# Side-chain preferences of an antibody Fv against a SmpA / OmlA family protein

The surface covered by this antibody Fv, on a SmpA / OmlA family protein from Sphingomonadales, centres on an arginine-bearing helix flanked by strands and loops of mixed charge. Every structure and binding outcome described here is computed, not measured.

Target sequence: MIRKLAIFAMLPAVAGCASTIPPPAPALPTAAQSALNDVAGLDLVMGKTARQLVRLFGNPRADVSEPPARKLQFSSGACILDAYLYPSPNGGENRVTHIDTRRSDGAVVDRVSCVNALRTR

Starting design: VH: EVQLVQSGAEVKKPGESLKISCKGSGYTFTNLIVGWVRQMPGKGLEWMGDIFLHPLQPTYSEKFKVQVTISADKSISTAYLQWSSLKASDTAMYYCAREGDGEDDGAEDVFDYWGQGTLVTVSS VL: DIVMTQTPLSLSVTPGQPASISCRSSQSLLYSGGDIELHWYLQKPGQSPQLLIYKASNRASGVPDRFSGSGSGTDFTLKISRVEAEDVGVYYCSQNYGAPETFGQGTKVEIK

Predicted structure:
Amino acid sequence: MIRKLAIFAMLPAVAGCASTIPPPAPALPTAAQSALNDVAGLDLVMGKTARQLVRLFGNPRADVSEPPARKLQFSSGACILDAYLYPSPNGGENRVTHIDTRRSDGAVVDRVSCVNALRTR
Amino acid sequence: EVQLVQSGAEVKKPGESLKISCKGSGYTFTNLIVGWVRQMPGKGLEWMGDIFLHPLQPTYSEKFKVQVTISADKSISTAYLQWSSLKASDTAMYYCAREGDGEDDGAEDVFDYWGQGTLVTVSS
Amino acid sequence: DIVMTQTPLSLSVTPGQPASISCRSSQSLLYSGGDIELHWYLQKPGQSPQLLIYKASNRASGVPDRFSGSGSGTDFTLKISRVEAEDVGVYYCSQNYGAPETFGQGTKVEIK
Repeated sequence: MIRKLAIFAMLPAVAGCASTIPPPAPALPTAAQSALNDVAGLDLVMGKTARQLVRLFGNPRADVSEPPARKLQFSSGACILDAYLYPSPNGGENRVTHIDTRRSDGAVVDRVSCVNALRTR
Repeated sequence: EVQLVQSGAEVKKPGESLKISCKGSGYTFTNLIVGWVRQMPGKGLEWMGDIFLHPLQPTYSEKFKVQVTISADKSISTAYLQWSSLKASDTAMYYCAREGDGEDDGAEDVFDYWGQGTLVTVSS
Repeated sequence: DIVMTQTPLSLSVTPGQPASISCRSSQSLLYSGGDIELHWYLQKPGQSPQLLIYKASNRASGVPDRFSGSGSGTDFTLKISRVEAEDVGVYYCSQNYGAPETFGQGTKVEIK
């Protein structure tokens, strides 16, 4: 059985190894192009609550409770973003501390480009 | 103290443009959402849309998406609601409200402070 | 869009008596992790709406303890244990679980 809520068989920690054979698709910029932009683009999502992410990206495709963390998955035709939300020390809402991204075909994708693609969805 | 102060009442004719404002004070304007809510005479509350201030990104109710523009100027802590061409059916009270982050005695992710309202009257 | 349905739409209450307002959503307002995105507002005559209860059961700052909220999933209730003259106005439930945010029709509370 395919655990396809993550549409791709890749693990975020694996640094983007892909194993699928996808059709050619319009591609987001590569990871190499994104290196200079990562900090500026990522502040748009880092520290956000789940509700703020829903405002940015629309409804998540998956919402998984993995105490102490919560994972929200957002997808578009171009990419998939997993946001990892952890408890605040002061007892407020869980907030984004990490994101991982991949193209819908499983290839590595620039995180900032994926964020922007999801906002225009 | 957290305050949202809206621009004053407006009397307009159909076809005229209008931009009303909502100035926030007593909190960090840039990290929150400012929403706009319409109340037609004798009617309930309707969410028109809001603007997420970082990144600067409006979201609209489909009902209002073509009719209004929501914007903000972070340098003066002000959100705006704007019509390019008013209709008589736009006669209503318009409220702004912020969605807080749990700071400033407010609640998190809910409209915890509201402006005083701007009455817009559009008559031919 | 998530439809919010309030009942009753109007309520006439003798001072000192309890009041109860129901709100039903067309889908669950419960996020994983337990947050419920259902809120209650009071609009007193001639005033802006004010937050009363947030996330189903938390009283906003300065709200008297005679106000309480309850419910989960799709069915929610606001209770006023003893209605006072200052409680007159229109009560709205709302959700911000998704976009668009939506409000119930309102429940007008009056004193007999």

Numbering is sequential along each chain and follows no antibody scheme. Binder residues are labelled heavy or light, and unlabelled residues belong to the target.

In the starting model, R51 and R55 of the target helix meet the carboxylates of heavy D50, heavy E99 and light E101. CDR-H2 lies over L44 and L56, CDR-H3 reaches the loop around E93, and CDR-L1 faces the strand residues D63, S65 and R70.

## 1. Heavy F52I + heavy P55G

Both edits fall in CDR-H2, where heavy F52 rests against K48, Q52 and L56, and heavy P55 against L44, L56 and R119. The predicted effect on binding is unfavorable, and the starting design is kept.

The variant cannot be placed reliably on the target, so its contacts are unknown. Glycine probably loosens the loop and removes nonpolar contact, though either edit could be responsible.

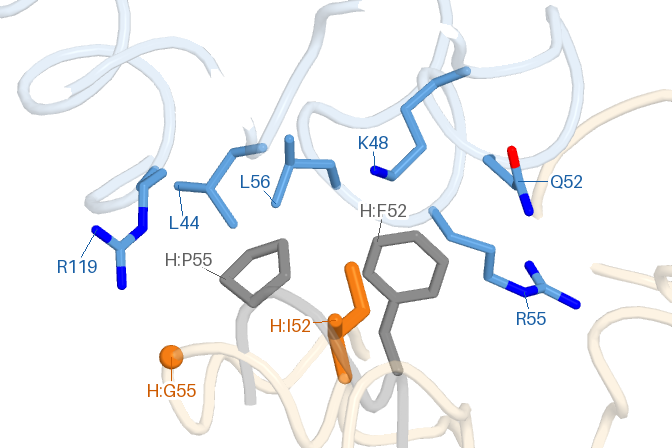
Heavy F52I + heavy P55G near L44, Q52, L56 and R119, with old side chains in gray, new ones in orange and target residues in blue. Each close-up shows one of several predicted models, with close polar atoms joined by dashes; the text counts only contacts that most of the models share.

## 2. Light S32E

Light S32, in CDR-L1, hydrogen-bonds to D63 and touches S65. The modelled affinity with glutamate roughly equals that of the starting design, and the edit is set aside.

Glutamate keeps the S65 contact without the hydrogen bond. Elsewhere, heavy E108 reaches G92 and heavy I33 leaves R55, so small gains and losses may cancel.

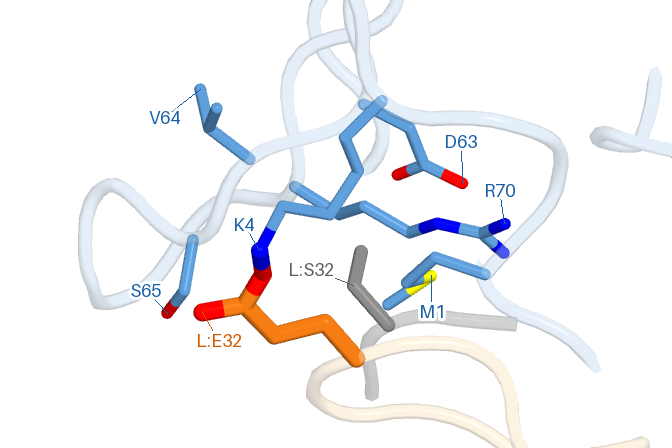
Light S32E beside D63, V64, S65 and R70.

## 3. Heavy H54Y + heavy E108D

Heavy H54 in CDR-H2 hydrogen-bonds to D43, while heavy E108 in CDR-H3 bonds to the E93 backbone and forms a salt bridge with R95. Should these edits be adopted, the target is expected to be held about as tightly. Neither is retained.

Tyrosine trades the D43 bond for contact with L44. The shorter aspartate keeps the E93 bond but loses R95, and heavy T59 leaves R55. The lost interactions may be of little value, or offset by the new packing.

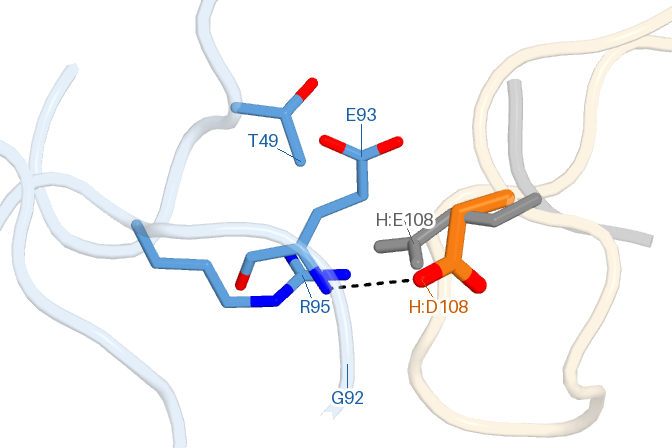
Heavy E108D with T49, G92, E93 and R95.

## 4. Light Y31Q

Light Y31, in CDR-L1, lies against R70. For the glutamine variant, predicted affinity is similar to that of the starting design, which stays in place.

Glutamine preserves the contact and adds a hydrogen bond to R70. The aromatic ring thus appears dispensable, and the new bond may do little more than replace one made with water.

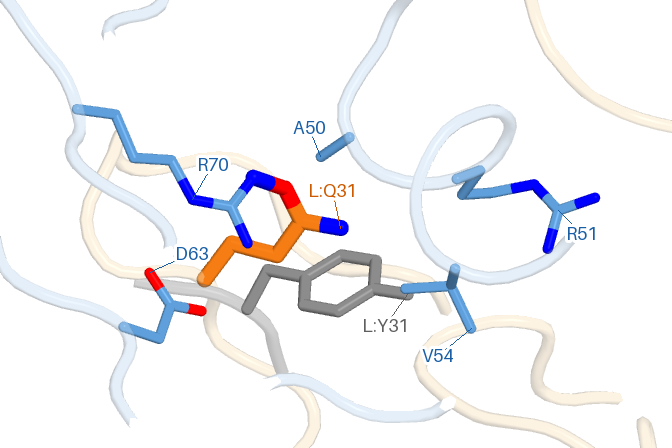
Light Y31Q with R51, V54, D63 and R70.

## 5. Light G33D

Light G33, also in CDR-L1, has no consistent contact with the target. The computed effect of aspartate here is neutral, and glycine is kept.

The new side chain forms a salt bridge with R70 and a hydrogen bond to N94, while heavy T59 loses contact with R55. The cost of stripping water from the charged groups may absorb any gain.

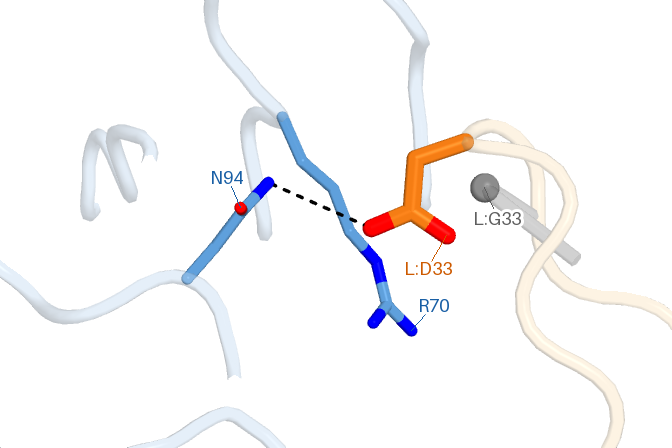
Light G33D beside R70 and N94.

## 6. Heavy H54W + light E101Y

Heavy H54 bonds to D43, and light E101 in CDR-L3 forms salt bridges with R51 and R55. The predicted affinity of the edited pair trails that of the starting design, so both edits are dropped.

No dependable binding geometry emerges. Since heavy position 54 accepts an aromatic replacement in trial 3, loss of the charge facing the arginines is the likelier cause, although the bulk of tryptophan may contribute.

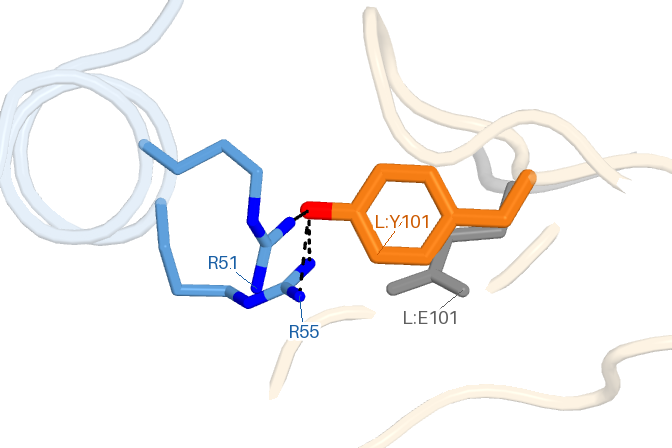
Light E101Y with R51 and R55.

## 7. Light A99Y

Light A99, in CDR-L3, only grazes R55. With tyrosine in its place, the target is predicted to be held about equally tightly, and the edit is not carried forward.

Tyrosine covers V54 and R55 and hydrogen-bonds to the latter, while heavy T59 loses its own contact with R55. The position evidently has room for a large side chain, with no clear reward for filling it.

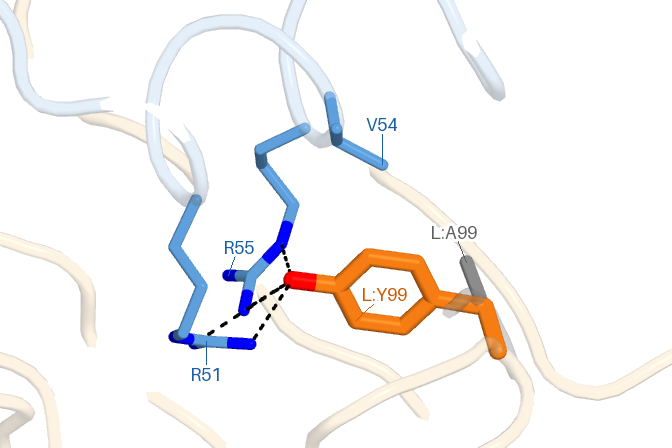
Light A99Y with R51, V54 and R55.

## 8. Heavy E108H + light N96W

Heavy E108 engages E93 and R95, and light N96 in CDR-L3 touches R51 and bonds to it through its own backbone. This variant's computed affinity is similar to that of the starting design, and it is not taken up.

Histidine retains only packing against E93, whereas tryptophan preserves the interactions with R51. Heavy E99 shifts from R51 to Q52, heavy N31 also bonds to Q52, and heavy D109 loses its bond to T49. Reduced repulsion around E93 may compensate for the lost salt bridges.

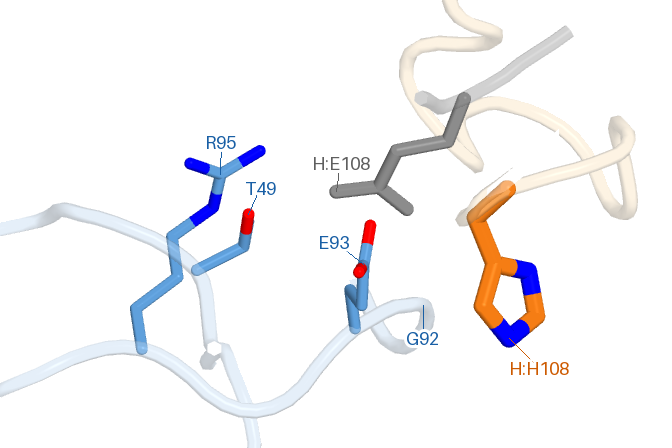
Heavy E108H with T49, G92, E93 and R95.

## 9. Light Y31N + light E101D

These edits shorten light Y31, which lies against R70, and light E101, which pairs with R51 and R55. Their predicted effect is favorable, and the variant becomes the best design so far.

Both new residues keep their partners. In addition, heavy Q57 bonds to the R55 backbone, heavy E99 packs against R51, and heavy D109 against E93. Smaller side chains may let the Fv settle closer, but neither edit can be credited alone.

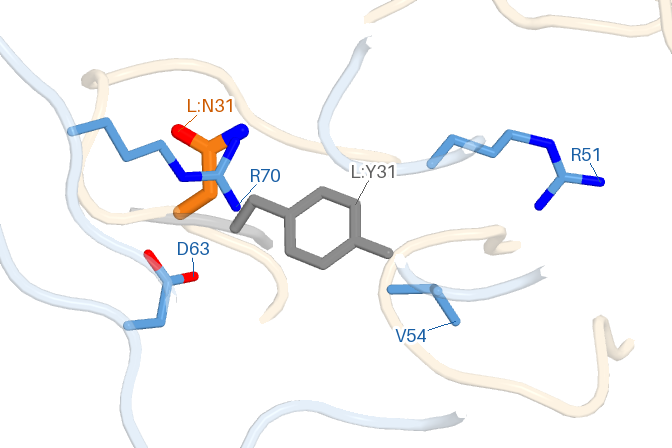
Light Y31N with R51, V54, D63 and R70.

## 10. Heavy P55K + heavy T59P

In CDR-H2 of the new best design, heavy P55 contacts L44, L56 and R119, while heavy T59 touches R55 and bonds to its backbone. The modelled affinity after these edits falls far below that of the best design so far, and they are discarded.

The prediction yields no trustworthy complex. Lysine would bring positive charge to a leucine patch beside R119, and proline would remove the threonine's hydrogen-bonding groups and constrain the backbone. Either could explain the loss.

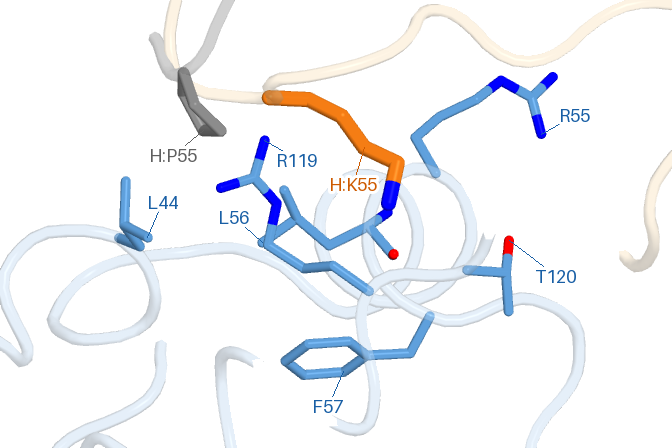
Heavy P55K, superimposed on the earlier design's pose, with L44, L56 and R119.

## 11. Heavy E99D

Heavy E99, in CDR-H3, lies against R51 and forms a salt bridge with it. Should aspartate be adopted, the target is predicted to be held far more tightly, and this edit joins the best design so far.

Aspartate makes the same interactions with R51, while heavy F52 gains contact with R55 and light S32 loses a hydrogen bond to R70. These changes alone do not explain so large an effect. Plausibly, a side chain shorter by one methylene holds the charge at a better distance and gives up less freedom on binding.

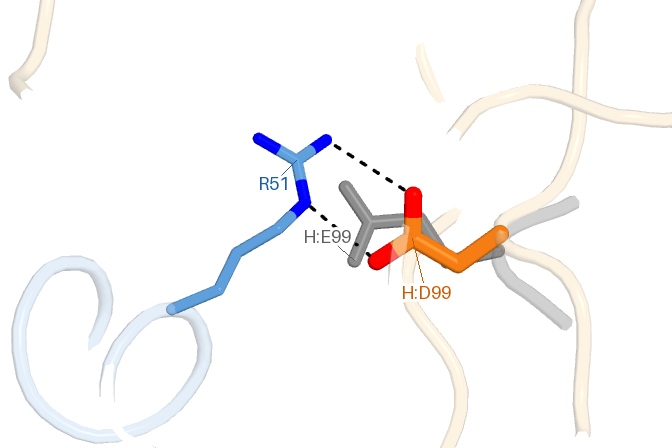
Heavy E99D beside R51.

## 12. Heavy P55S + light S32N

Heavy P55 sits on L44, L56 and R119. Light S32 now lies along D63, V64 and S65, bonding to D63 and the V64 backbone. The variant's predicted affinity is lower than that of the best design so far, and neither edit is kept.

Serine scarcely reaches the proline's former partners, although neighbouring heavy H54 gains contacts with D43 and K48. Asparagine still bonds to D63 and reaches R70, but loses S65 and the V64 bond. Weaker CDR-H2 packing is a likely cause, though the light-chain edit may share in it.

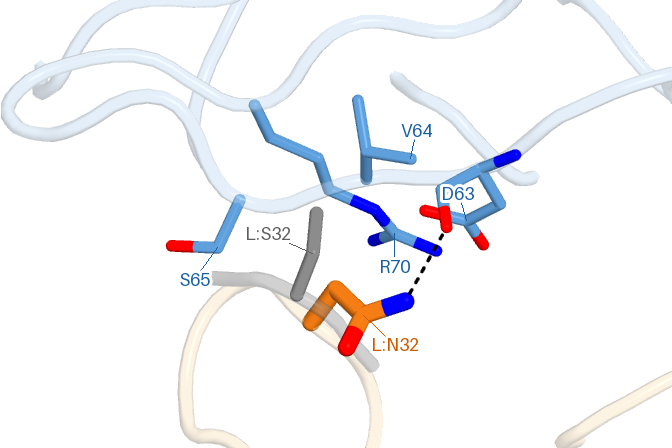
Light S32N with D63, V64, S65 and R70.

## 13. Light N31E

Light N31, carried forward from trial 9, rests against R70. The computed effect of glutamate is unfavorable for binding, so asparagine stays.

Glutamate keeps the contact and adds a salt bridge to R70, and light S32 gains a backbone bond to D63. The contacts therefore do not account for the result. Desolvation of the carboxylate, or its proximity to D63, may outweigh the new pairing.

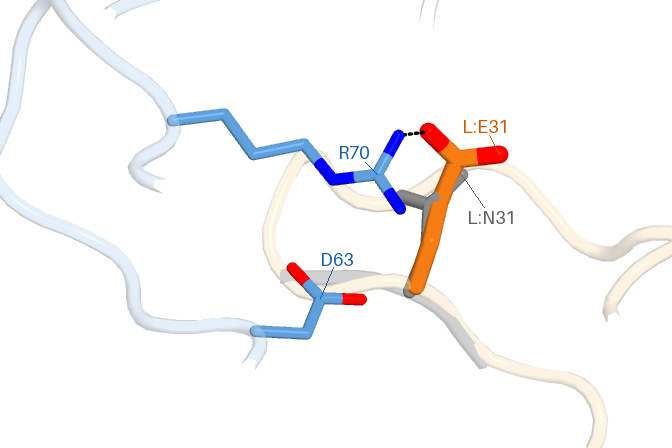
Light N31E with D63 and R70.

## 14. Heavy F52L + light A99I

Heavy F52 now spans K48, Q52, R55 and L56, and the backbone of light A99 bonds to N59. The predicted affinity conferred by these edits exceeds that of the best design so far, and both are adopted.

Leucine gives up K48 but keeps the helix contacts. Isoleucine retains the N59 bond and adds packing against V54 and R55. Heavy I33 also reaches R51, and the heavy H54 backbone bonds to K48. Together the aliphatic side chains may fit the helix more closely.

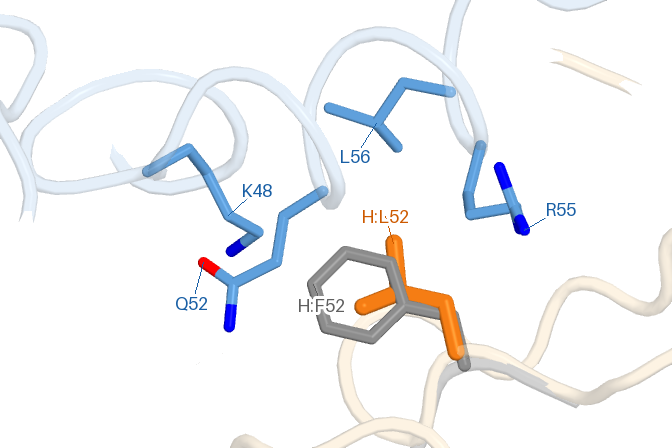
Heavy F52L with K48, Q52, R55 and L56.

## 15. Light G33N + light I99A

Light G33 is only marginally in contact with R70, while light I99 covers V54 and R55. With these edits, the target is expected to be held about as tightly, and the best design so far is unchanged.

Asparagine bonds to N94, and alanine loses the helix packing while keeping the backbone bond to N59. Either the new bond offsets that loss, or isoleucine contributes little and heavy F52L matters more in trial 14.

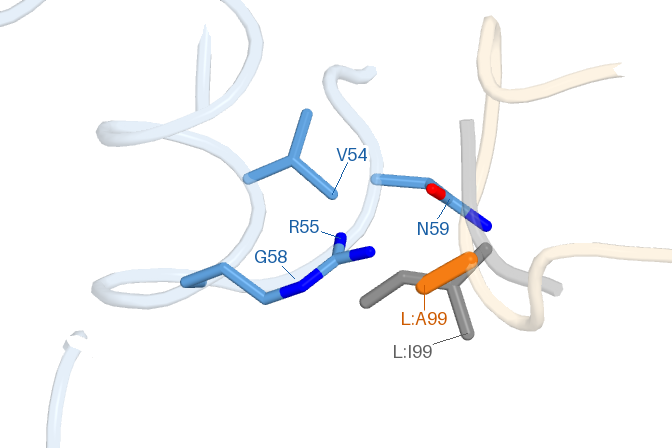
Light I99A with V54, R55, G58 and N59.

## 16. Light G33N + light D101R

Light G33 again starts at the fringe of R70, and light D101 forms salt bridges with R51 and R55. This variant's modelled affinity is far lower than that of the best design so far, and it is rejected.

Asparagine touches R70, while arginine loses the salt bridges and places a positive charge near R51. Heavy-chain contacts also rearrange, with heavy I33 leaving R51 and heavy D101 replacing heavy E108 as the partner of R95. Because light G33N is tolerated in trial 15, the charge reversal is the probable cause.

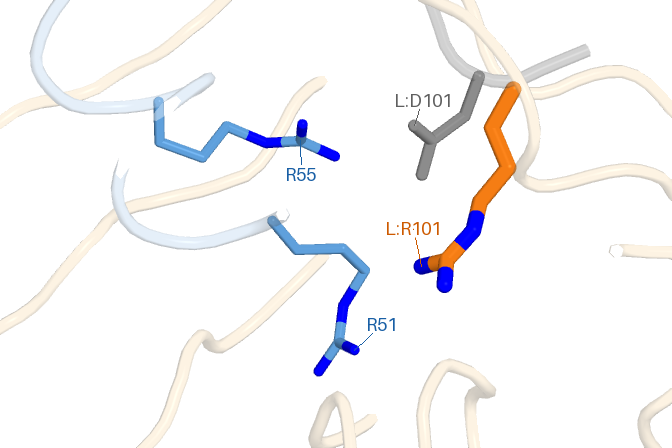
Light D101R with R51 and R55.

## The best design and what the target favors

The highest-ranked design is that of trial 14, which carries heavy F52L + heavy E99D + light Y31N + light A99I + light E101D. Its interface is modelled with confidence, and it is predicted to bind far better than the starting design.

Final design: VH: EVQLVQSGAEVKKPGESLKISCKGSGYTFTNLIVGWVRQMPGKGLEWMGDILLHPLQPTYSEKFKVQVTISADKSISTAYLQWSSLKASDTAMYYCARDGDGEDDGAEDVFDYWGQGTLVTVSS VL: DIVMTQTPLSLSVTPGQPASISCRSSQSLLNSGGDIELHWYLQKPGQSPQLLIYKASNRASGVPDRFSGSGSGTDFTLKISRVEAEDVGVYYCSQNYGIPDTFGQGTKVEIK

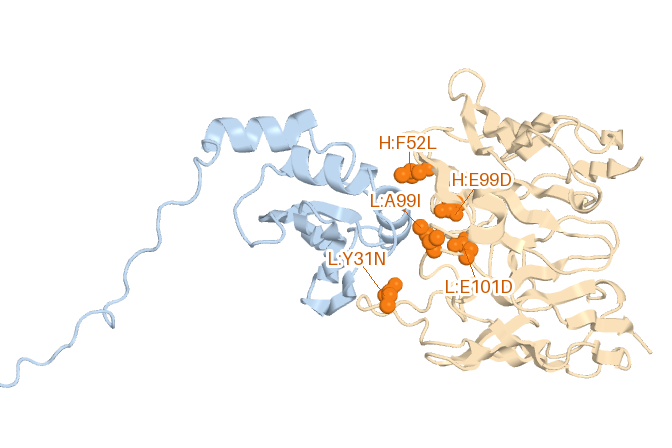
The final complex, with the target in pale blue, the binder in pale orange and side chains that differ from the start as orange spheres.

The predictions chiefly favor short acidic side chains around R51 and R55. Aspartate at heavy 99 has the clearest support, aspartate at light 101 improves the design as part of a pair, and heavy D50, never varied, completes the arrangement. Variants with tyrosine or arginine at light 101 rank lower.

Around these charges, the models favor compact nonpolar packing: leucine at heavy 52 along the helix, and proline at heavy 55 against L44, L56 and R119. Every variant that replaces this proline fares worse, although each also carries a second edit. Light 99 accepts small or bulky side chains.

At the periphery, the predictions support a neutral asparagine at light 31 over glutamate, and give no reason to replace serine at light 32. Light 33 and heavy 108 appear permissive. Adding salt bridges to R70 brings no computed benefit, so negative charge appears best placed at the arginines of the central helix.